# Mutating a minibinder against ThiS

The target is the thiamine biosynthesis protein ThiS from Eubacterium.

Target sequence: MITIIDPFGNQIQLDFYQGMTTNQALEKAQVIFDRLDIVLMNQERIIPPPFETEVEDKSTIRVLRIVSGG

Starting minibinder: SSPETQRRARKVVKKFKELLEKYSDEELLEIIFKKFGGKSEEAKEQAKALLKLVNFVANNSKYPSPKYASEGWVDLQEIALKRIKMPLNQ

Co-folded model of the target and the binder:
Amino acid sequence: MITIIDPFGNQIQLDFYQGMTTNQALEKAQVIFDRLDIVLMNQERIIPPPFETEVEDKSTIRVLRIVSGG
Amino acid sequence: SSPETQRRARKVVKKFKELLEKYSDEELLEIIFKKFGGKSEEAKEQAKALLKLVNFVANNSKYPSPKYASEGWVDLQEIALKRIKMPLNQ
């Protein structure tokens, strides 16, 4: 199981499989990615675009939207 | 990524490195936190994430790699830099 936290704070649980990438997880969770979003694994590791980093089992993937102020 | 995008990315990397030379992590976190309003837990979480971005970019010079140095990634970094450098009203 992995947990996705979207920009609005909603939690989505997904089944883990070996080789699952961050972009696959976000797509399965139906999280709409904005180019102004920061993606973190386990509150520590930045996952850079295009999010090809493999997710870890039991990890949390958080999408934080940075508001430009405009 | 285009050569222009890579040039923009290198400039941002240089500026982030200069910021980390001038300010401790704690000082930068406080500066950014105030730019996000300086009160809410959301503002604090956004400030922490932005500081992680600064450190990640400054310490991973191979980002912008050609495949991952998208225009959007560089736009985010430039927005982050502008947010940090805006004058404080204090």

Every structure and outcome here is a computed prediction about the interface, not a laboratory measurement.

## Lys52→Arg + Leu76→Trp

The starting design is the first template, the best design so far against which a variant is judged. Its Lys52, in helix 3, lies against the target's Leu40 and Ile46, hydrogen-bonds to the Gln43 backbone and forms a salt bridge with Glu44. Its Leu76, in helix 4, touches target Leu36 and Ile66. What does enlarging both side chains do to predicted affinity?

It reduces it sharply, and the template stays. The variant cannot be placed on the target with confidence. Tryptophan may be too bulky here, but its effect cannot be separated from that of arginine.

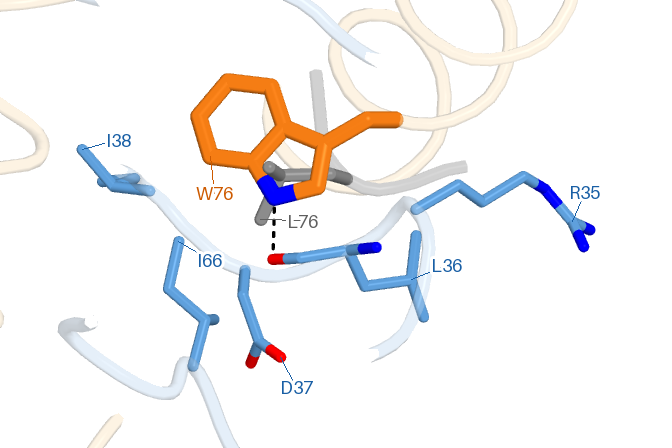
Leu76→Trp near target Leu36, Ile38 and Ile66, with the old side chain gray, the new one orange and target residues blue. Throughout, dashed lines are the polar contacts of just the one model drawn; the text counts only contacts that most of the models share.

## Phe56→Asn

Binder Phe56, in helix 3, rests on the target's Ile46 and Pro48. Is asparagine likely to hurt the interaction?

Yes, it is predicted to hurt badly. No reliable bound arrangement emerges, probably because a small polar amide cannot cover this nonpolar patch as a phenyl ring does.

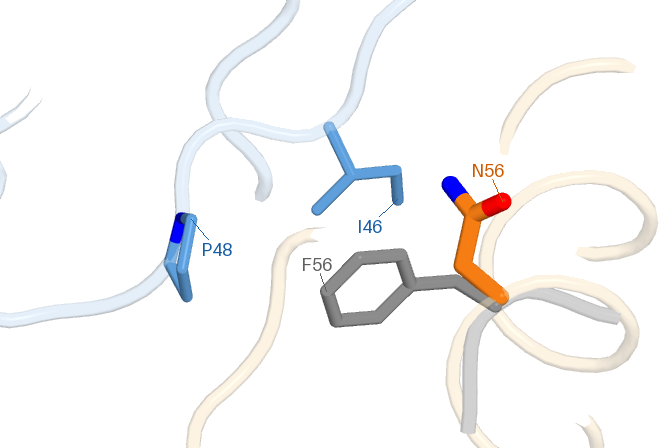
Phe56→Asn, overlaid on the template's pose, with target Ile46 and Pro48.

## Lys52→Leu

Binder Lys52 makes polar contacts with target Gln43 and Glu44 while lying along Leu40 and Ile46. If a variant with leucine here were built, would it be expected to beat the template?

Most likely, yes, and it becomes the template. Leu52 gives up the hydrogen bond and salt bridge but sits against target Leu40, Glu44 and Ile46. Covering these strand residues with a nonpolar side chain seems worth more than the charge pair, perhaps because lysine must shed water to fit.

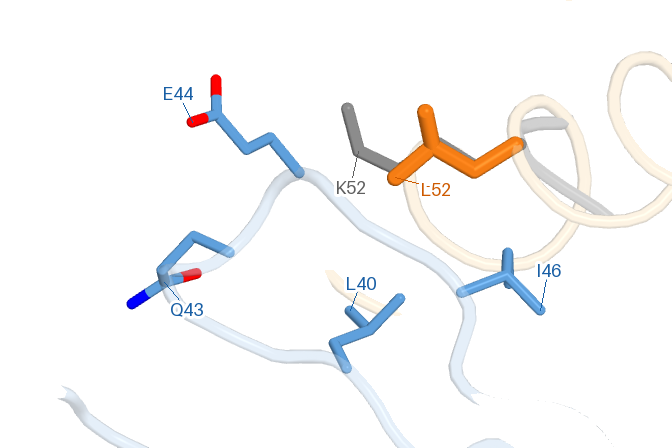
Lys52→Leu with target Leu40, Gln43, Glu44 and Ile46.

## Trp73→Phe

Binder Trp73, in helix 4, leans on Pro48 and Pro49 in a target loop. If we trim it to phenylalanine, do we lose affinity?

No, we are predicted to gain it, so Phe73 joins Leu52 in the template. The smaller ring still meets both prolines, and binder Ala49 now reaches target Ile38. Phenylalanine may preserve the favorable pairing of an aromatic ring with proline while letting helix 3 settle closer.

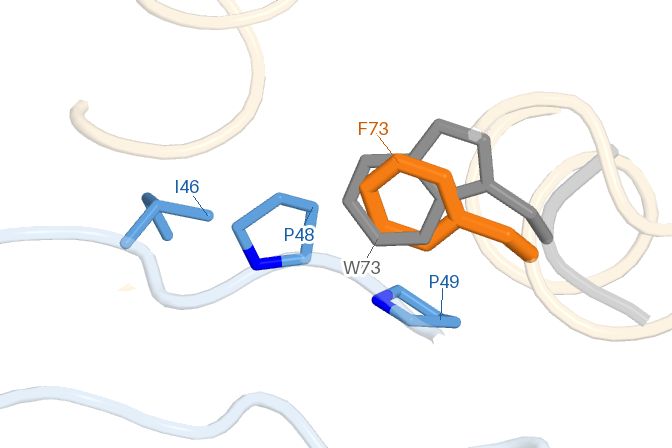
Trp73→Phe with target Ile46, Pro48 and Pro49.

## Leu53→Phe

Binder Leu53, in helix 3, contacts Ile38 on a target strand. Would phenylalanine give us a better binder?

No, the prediction is a much worse one, with no dependable placement on the target. The space over Ile38 plausibly suits leucine but is too tight for a rigid ring.

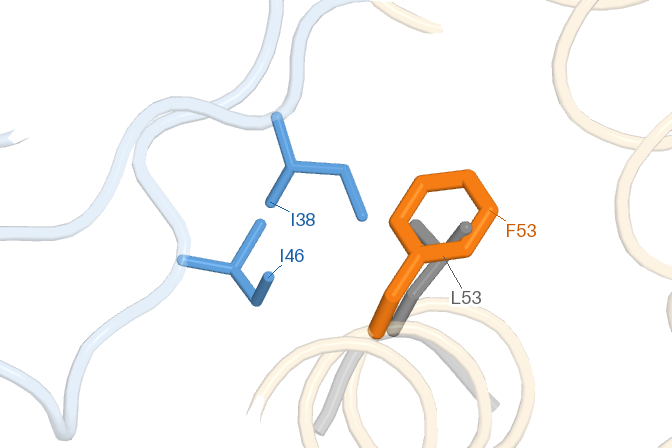
Leu53→Phe, overlaid on the template's pose, with target Ile38 and Ile46.

## Phe56→Asp

The template's Phe56 covers target Ile46 and Pro48. What does aspartate here do to affinity?

It greatly lowers the predicted affinity. Asp56 touches Ile46 but no longer Pro48. Other contacts shift too: binder Leu50 leaves target Ile66 as binder Leu76 and Arg83 engage it, binder Phe73 reaches target Ile46, and binder Tyr68 leaves target Pro50. Together with the asparagine result, this suggests that the patch needs a large nonpolar partner.

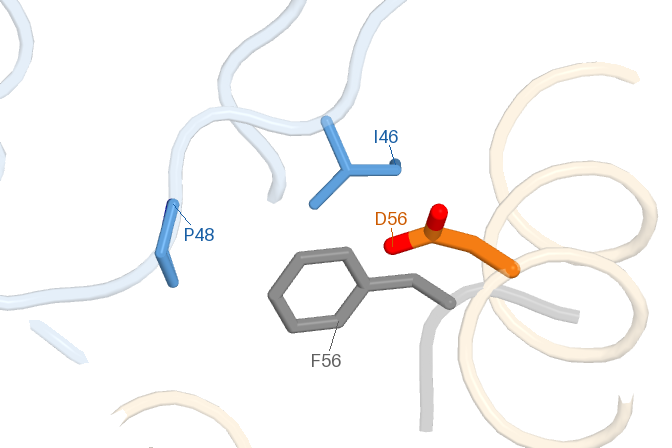
Phe56→Asp with target Ile46 and Pro48.

## Gln46→Ile

In the template, Gln46 of helix 3 lies against target Leu64. Is isoleucine likely to harm the interaction?

Yes, the modelled interaction is weaker. The new side chain touches target Ile66 instead, while binder Phe36, Ala49 and Leu52 lose contact with target Ile66, Leu64 and Leu40, respectively. Branching close to the backbone may disturb how the helix sits, even in nonpolar surroundings.

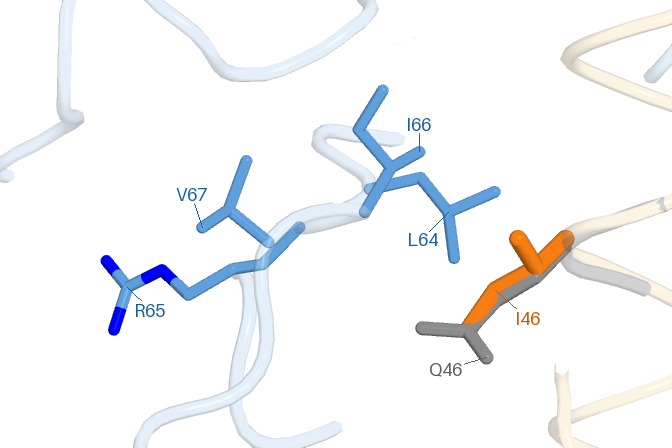
Gln46→Ile with target Leu64, Arg65, Ile66 and Val67.

## Leu52→Lys + Lys67→Asp

Binder Leu52 meets target Leu40, Glu44 and Ile46. Lys67, in a binder loop, touches target Pro50 and forms a salt bridge with target Glu52. Would a variant with both mutations outperform the template?

Probably not; it is predicted to fall far short. Lys52 recovers its polar contacts with target Gln43 and Glu44, but Asp67 finds no lasting partner, and binder Tyr68 slips off target Pro50. Lysine has already fared worse than leucine at position 52, and target Glu52 may repel the aspartate, though each mutation's share of the loss is unknown.

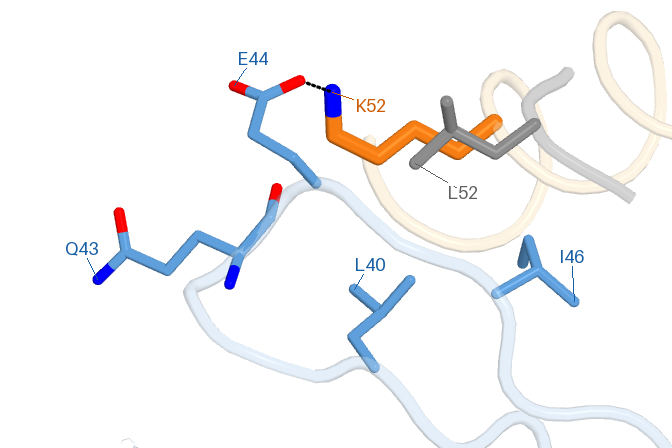
Leu52→Lys with target Leu40, Gln43, Glu44 and Ile46.

## Leu50→Phe + Asp75→Glu

Binder Leu50, in helix 3, touches target Ile66, and binder Asp75, in helix 4, forms a salt bridge with target Arg35. If we enlarge both, do we lose affinity?

Yes, predicted affinity falls. Phe50 still touches Ile66, and Glu75 keeps the salt bridge while also reaching target Leu36. Binder Ala49, however, loses target Leu64. The extra bulk may hold the surfaces apart, but neither mutation can be singled out.

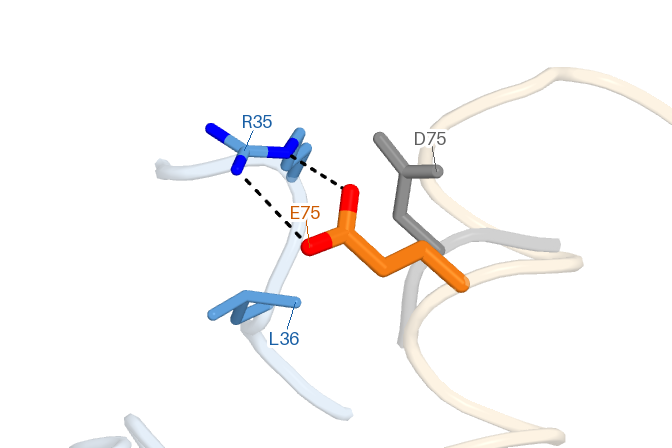
Asp75→Glu with target Arg35 and Leu36.

## Arg83→Ala

Binder Arg83, in helix 4, hydrogen-bonds to the backbone of target Val67 and rests against Ser68. Would choosing alanine give us a better binder?

No, it is expected to give a far worse one. Ala83 makes no persistent contact, although binder Phe36 now touches target Ser68. A single substitution cannot show that arginine's contacts are required, since the cost could also come from leaving so small a side chain here.

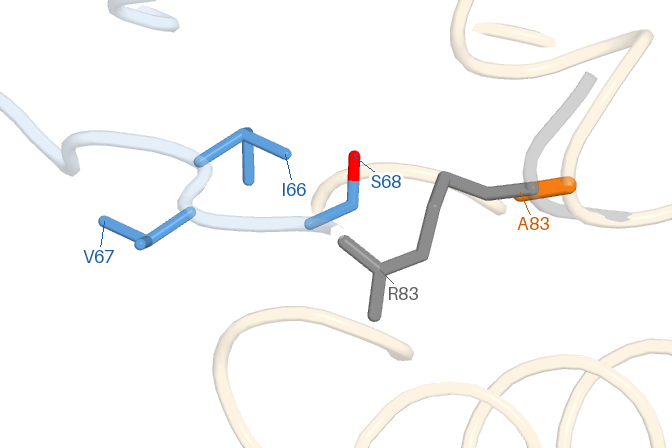
Arg83→Ala with target Ile66, Val67 and Ser68.

## Glu45→Thr

Binder Glu45, in helix 3, forms a salt bridge with target Arg62. What does threonine do to affinity?

It leaves predicted affinity about where it is, and the template keeps glutamate. Thr45 touches target Leu64 instead, while binder Ala49 loses that residue and binder Tyr68 loses target Pro50. The salt bridge may add little, or the new packing may offset the losses.

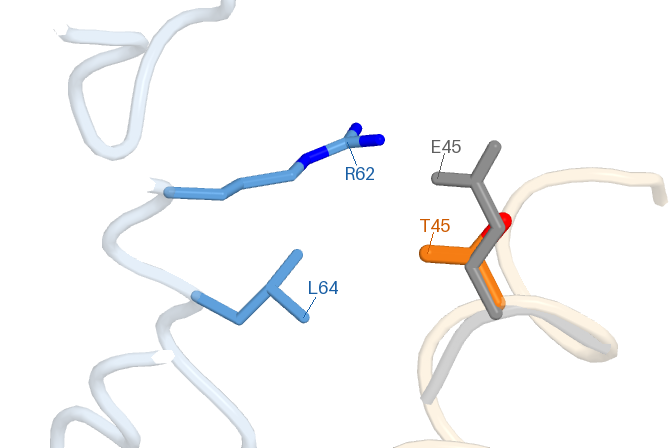
Glu45→Thr with target Arg62 and Leu64.

## Phe73→Leu + Leu76→Tyr

In the template, Phe73 sits on target Pro48 and Pro49, and Leu76 on target Leu36 and Ile38. Is this pair of mutations likely to hurt the interaction?

Yes, the predicted damage is severe, and no trustworthy complex results. Removing the ring from the prolines could be responsible, as could crowding at position 76. Crowding would also fit the variant containing Trp76, but both variants carry a second mutation.

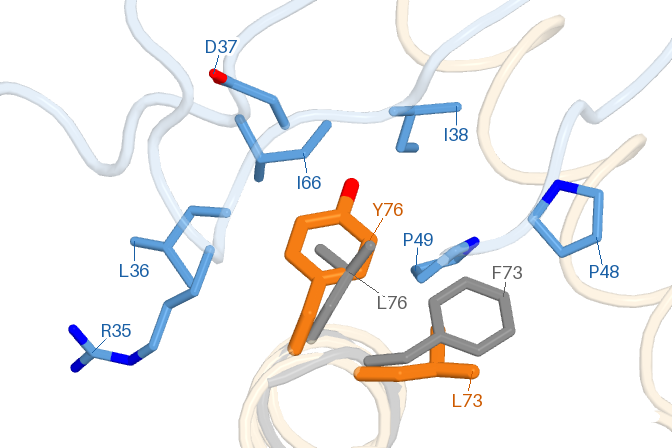
Phe73→Leu + Leu76→Tyr, overlaid on the template's pose, with target Leu36, Ile38, Pro48, Pro49 and Ile66.

## Asp75→Asn

Binder Asp75 pairs its charge with target Arg35. If we built the variant with a neutral amide of similar size, would it beat the template?

Probably not; they are predicted to be about even, so aspartate stays. Asn75 only grazes Arg35, which suggests that this salt bridge contributes little, as often happens when water competes for the charges.

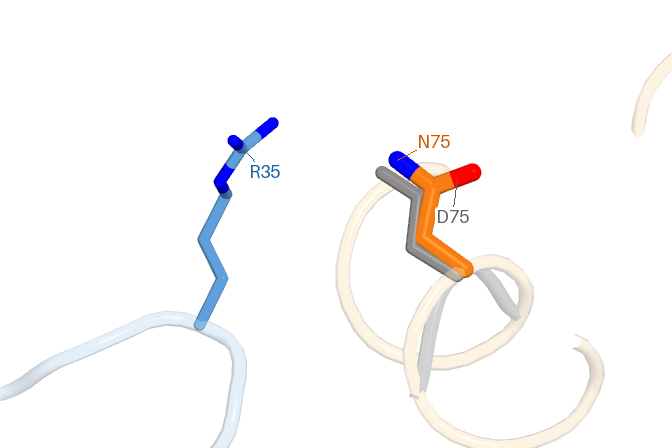
Asp75→Asn with target Arg35.

## Phe36→Leu + Arg83→Leu

Binder Phe36, in helix 2, touches target Ile66, while binder Arg83 engages the target's Val67 backbone and Ser68. If both become leucine, do we lose affinity?

No, computed affinity rises, and this variant becomes the template. Neither leucine holds a consistent contact with the target, so the contacts do not explain the gain. Arginine is evidently dispensable in this combination, despite alanine's poor showing. Leucine might support the binder's own helical packing better than alanine, or the change at position 36 might compensate.

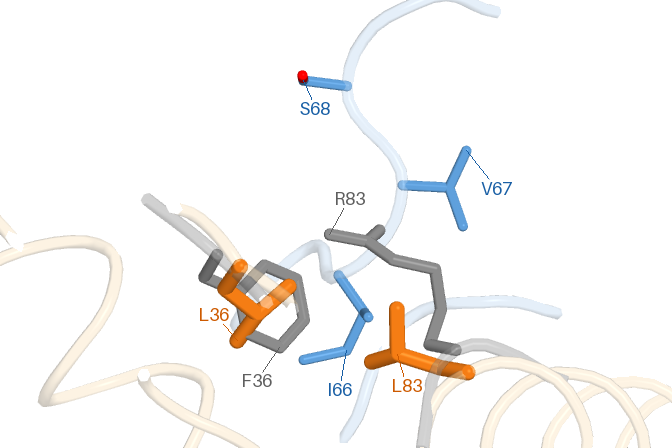
Phe36→Leu + Arg83→Leu with target Ile66, Val67 and Ser68.

## Leu53→Phe in the Leu36 + Leu83 template

Binder Leu53 still rests on target Ile38. Would phenylalanine give us a better binder in this background?

No, the prediction is again a far worse one. Phe53 reaches target Ile38 and Ile46, but binder Gln46 loses target Leu64, and binder Ala49 loses both Ile38 and Leu64. The ring appears to act as a wedge, lifting the preceding turns of helix 3 off the target.

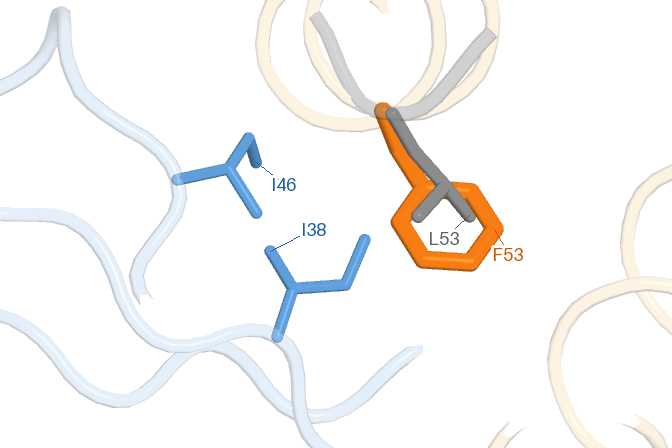
Leu53→Phe with target Ile38 and Ile46.

## Leu76→Met

In the current template, Leu76 contacts target Leu36. What does the longer, more flexible methionine do to affinity?

It cuts predicted affinity steeply, and leucine stays. Met76 touches target Ile66 as well as Leu36, but binder Ala49 parts from target Ile38 and Leu64. Leucine's compact shape probably allows a closer fit, consistent with the variants containing tryptophan or tyrosine here.

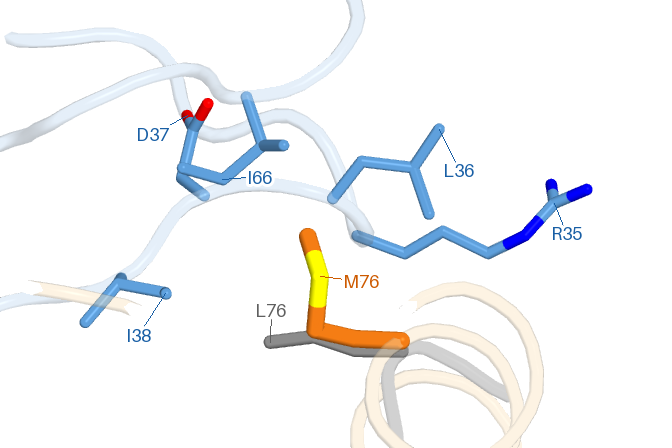
Leu76→Met with target Leu36, Ile38 and Ile66.

## Phe36→Leu + Lys52→Leu + Trp73→Phe + Arg83→Leu

The best design overall carries these four mutations. It is predicted to bind far better than the starting design, and its interface is modelled with confidence.

Its sequence: SSPETQRRARKVVKKFKELLEKYSDEELLEIIFKKLGGKSEEAKEQAKALLLLVNFVANNSKYPSPKYASEGFVDLQEIALKLIKMPLNQ

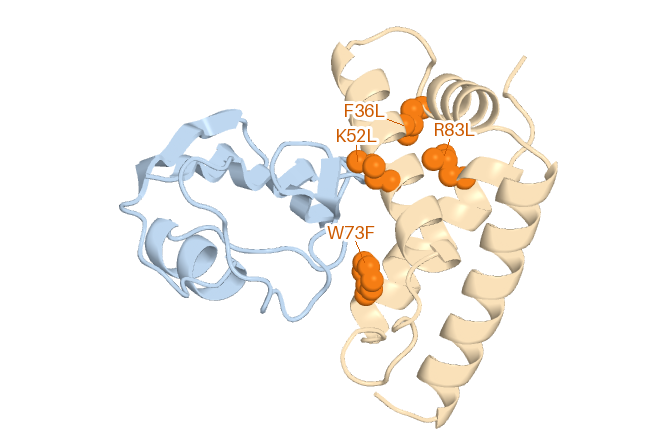
The whole final complex, with the target pale blue, the binder pale orange and side chains that differ from the start as orange spheres.

## What ThiS wants from a binder

The predictions favor a close, largely nonpolar fit along binder helices 3 and 4. In helix 3, Ala49, Leu50, Leu52 and Leu53 cover the target's Ile38, Leu40, Ile46, Leu64 and Ile66, with leucine preferred to lysine at 52. Glutamine is preferred to isoleucine at binder position 46, where it hydrogen-bonds to the target's Arg65 backbone in the final design. Phenylalanines at binder positions 56 and 73 suit the surface formed by target Ile46, Pro48 and Pro49, while binder Leu76 and Ile79 cover target Leu36.

The salt bridges from binder positions 45 and 75 each appear optional. Binder Lys67, facing target Glu52, seems worth keeping, although it is never changed alone. Leucines at binder positions 36 and 83 are favored as a pair, without lasting target contacts.

The predictions disfavor small polar residues at binder position 56, alanine at 83, and side chains bulkier or longer than leucine at 53 and 76. A mutation that gains a contact of its own can still lower predicted affinity when its neighbors lose theirs.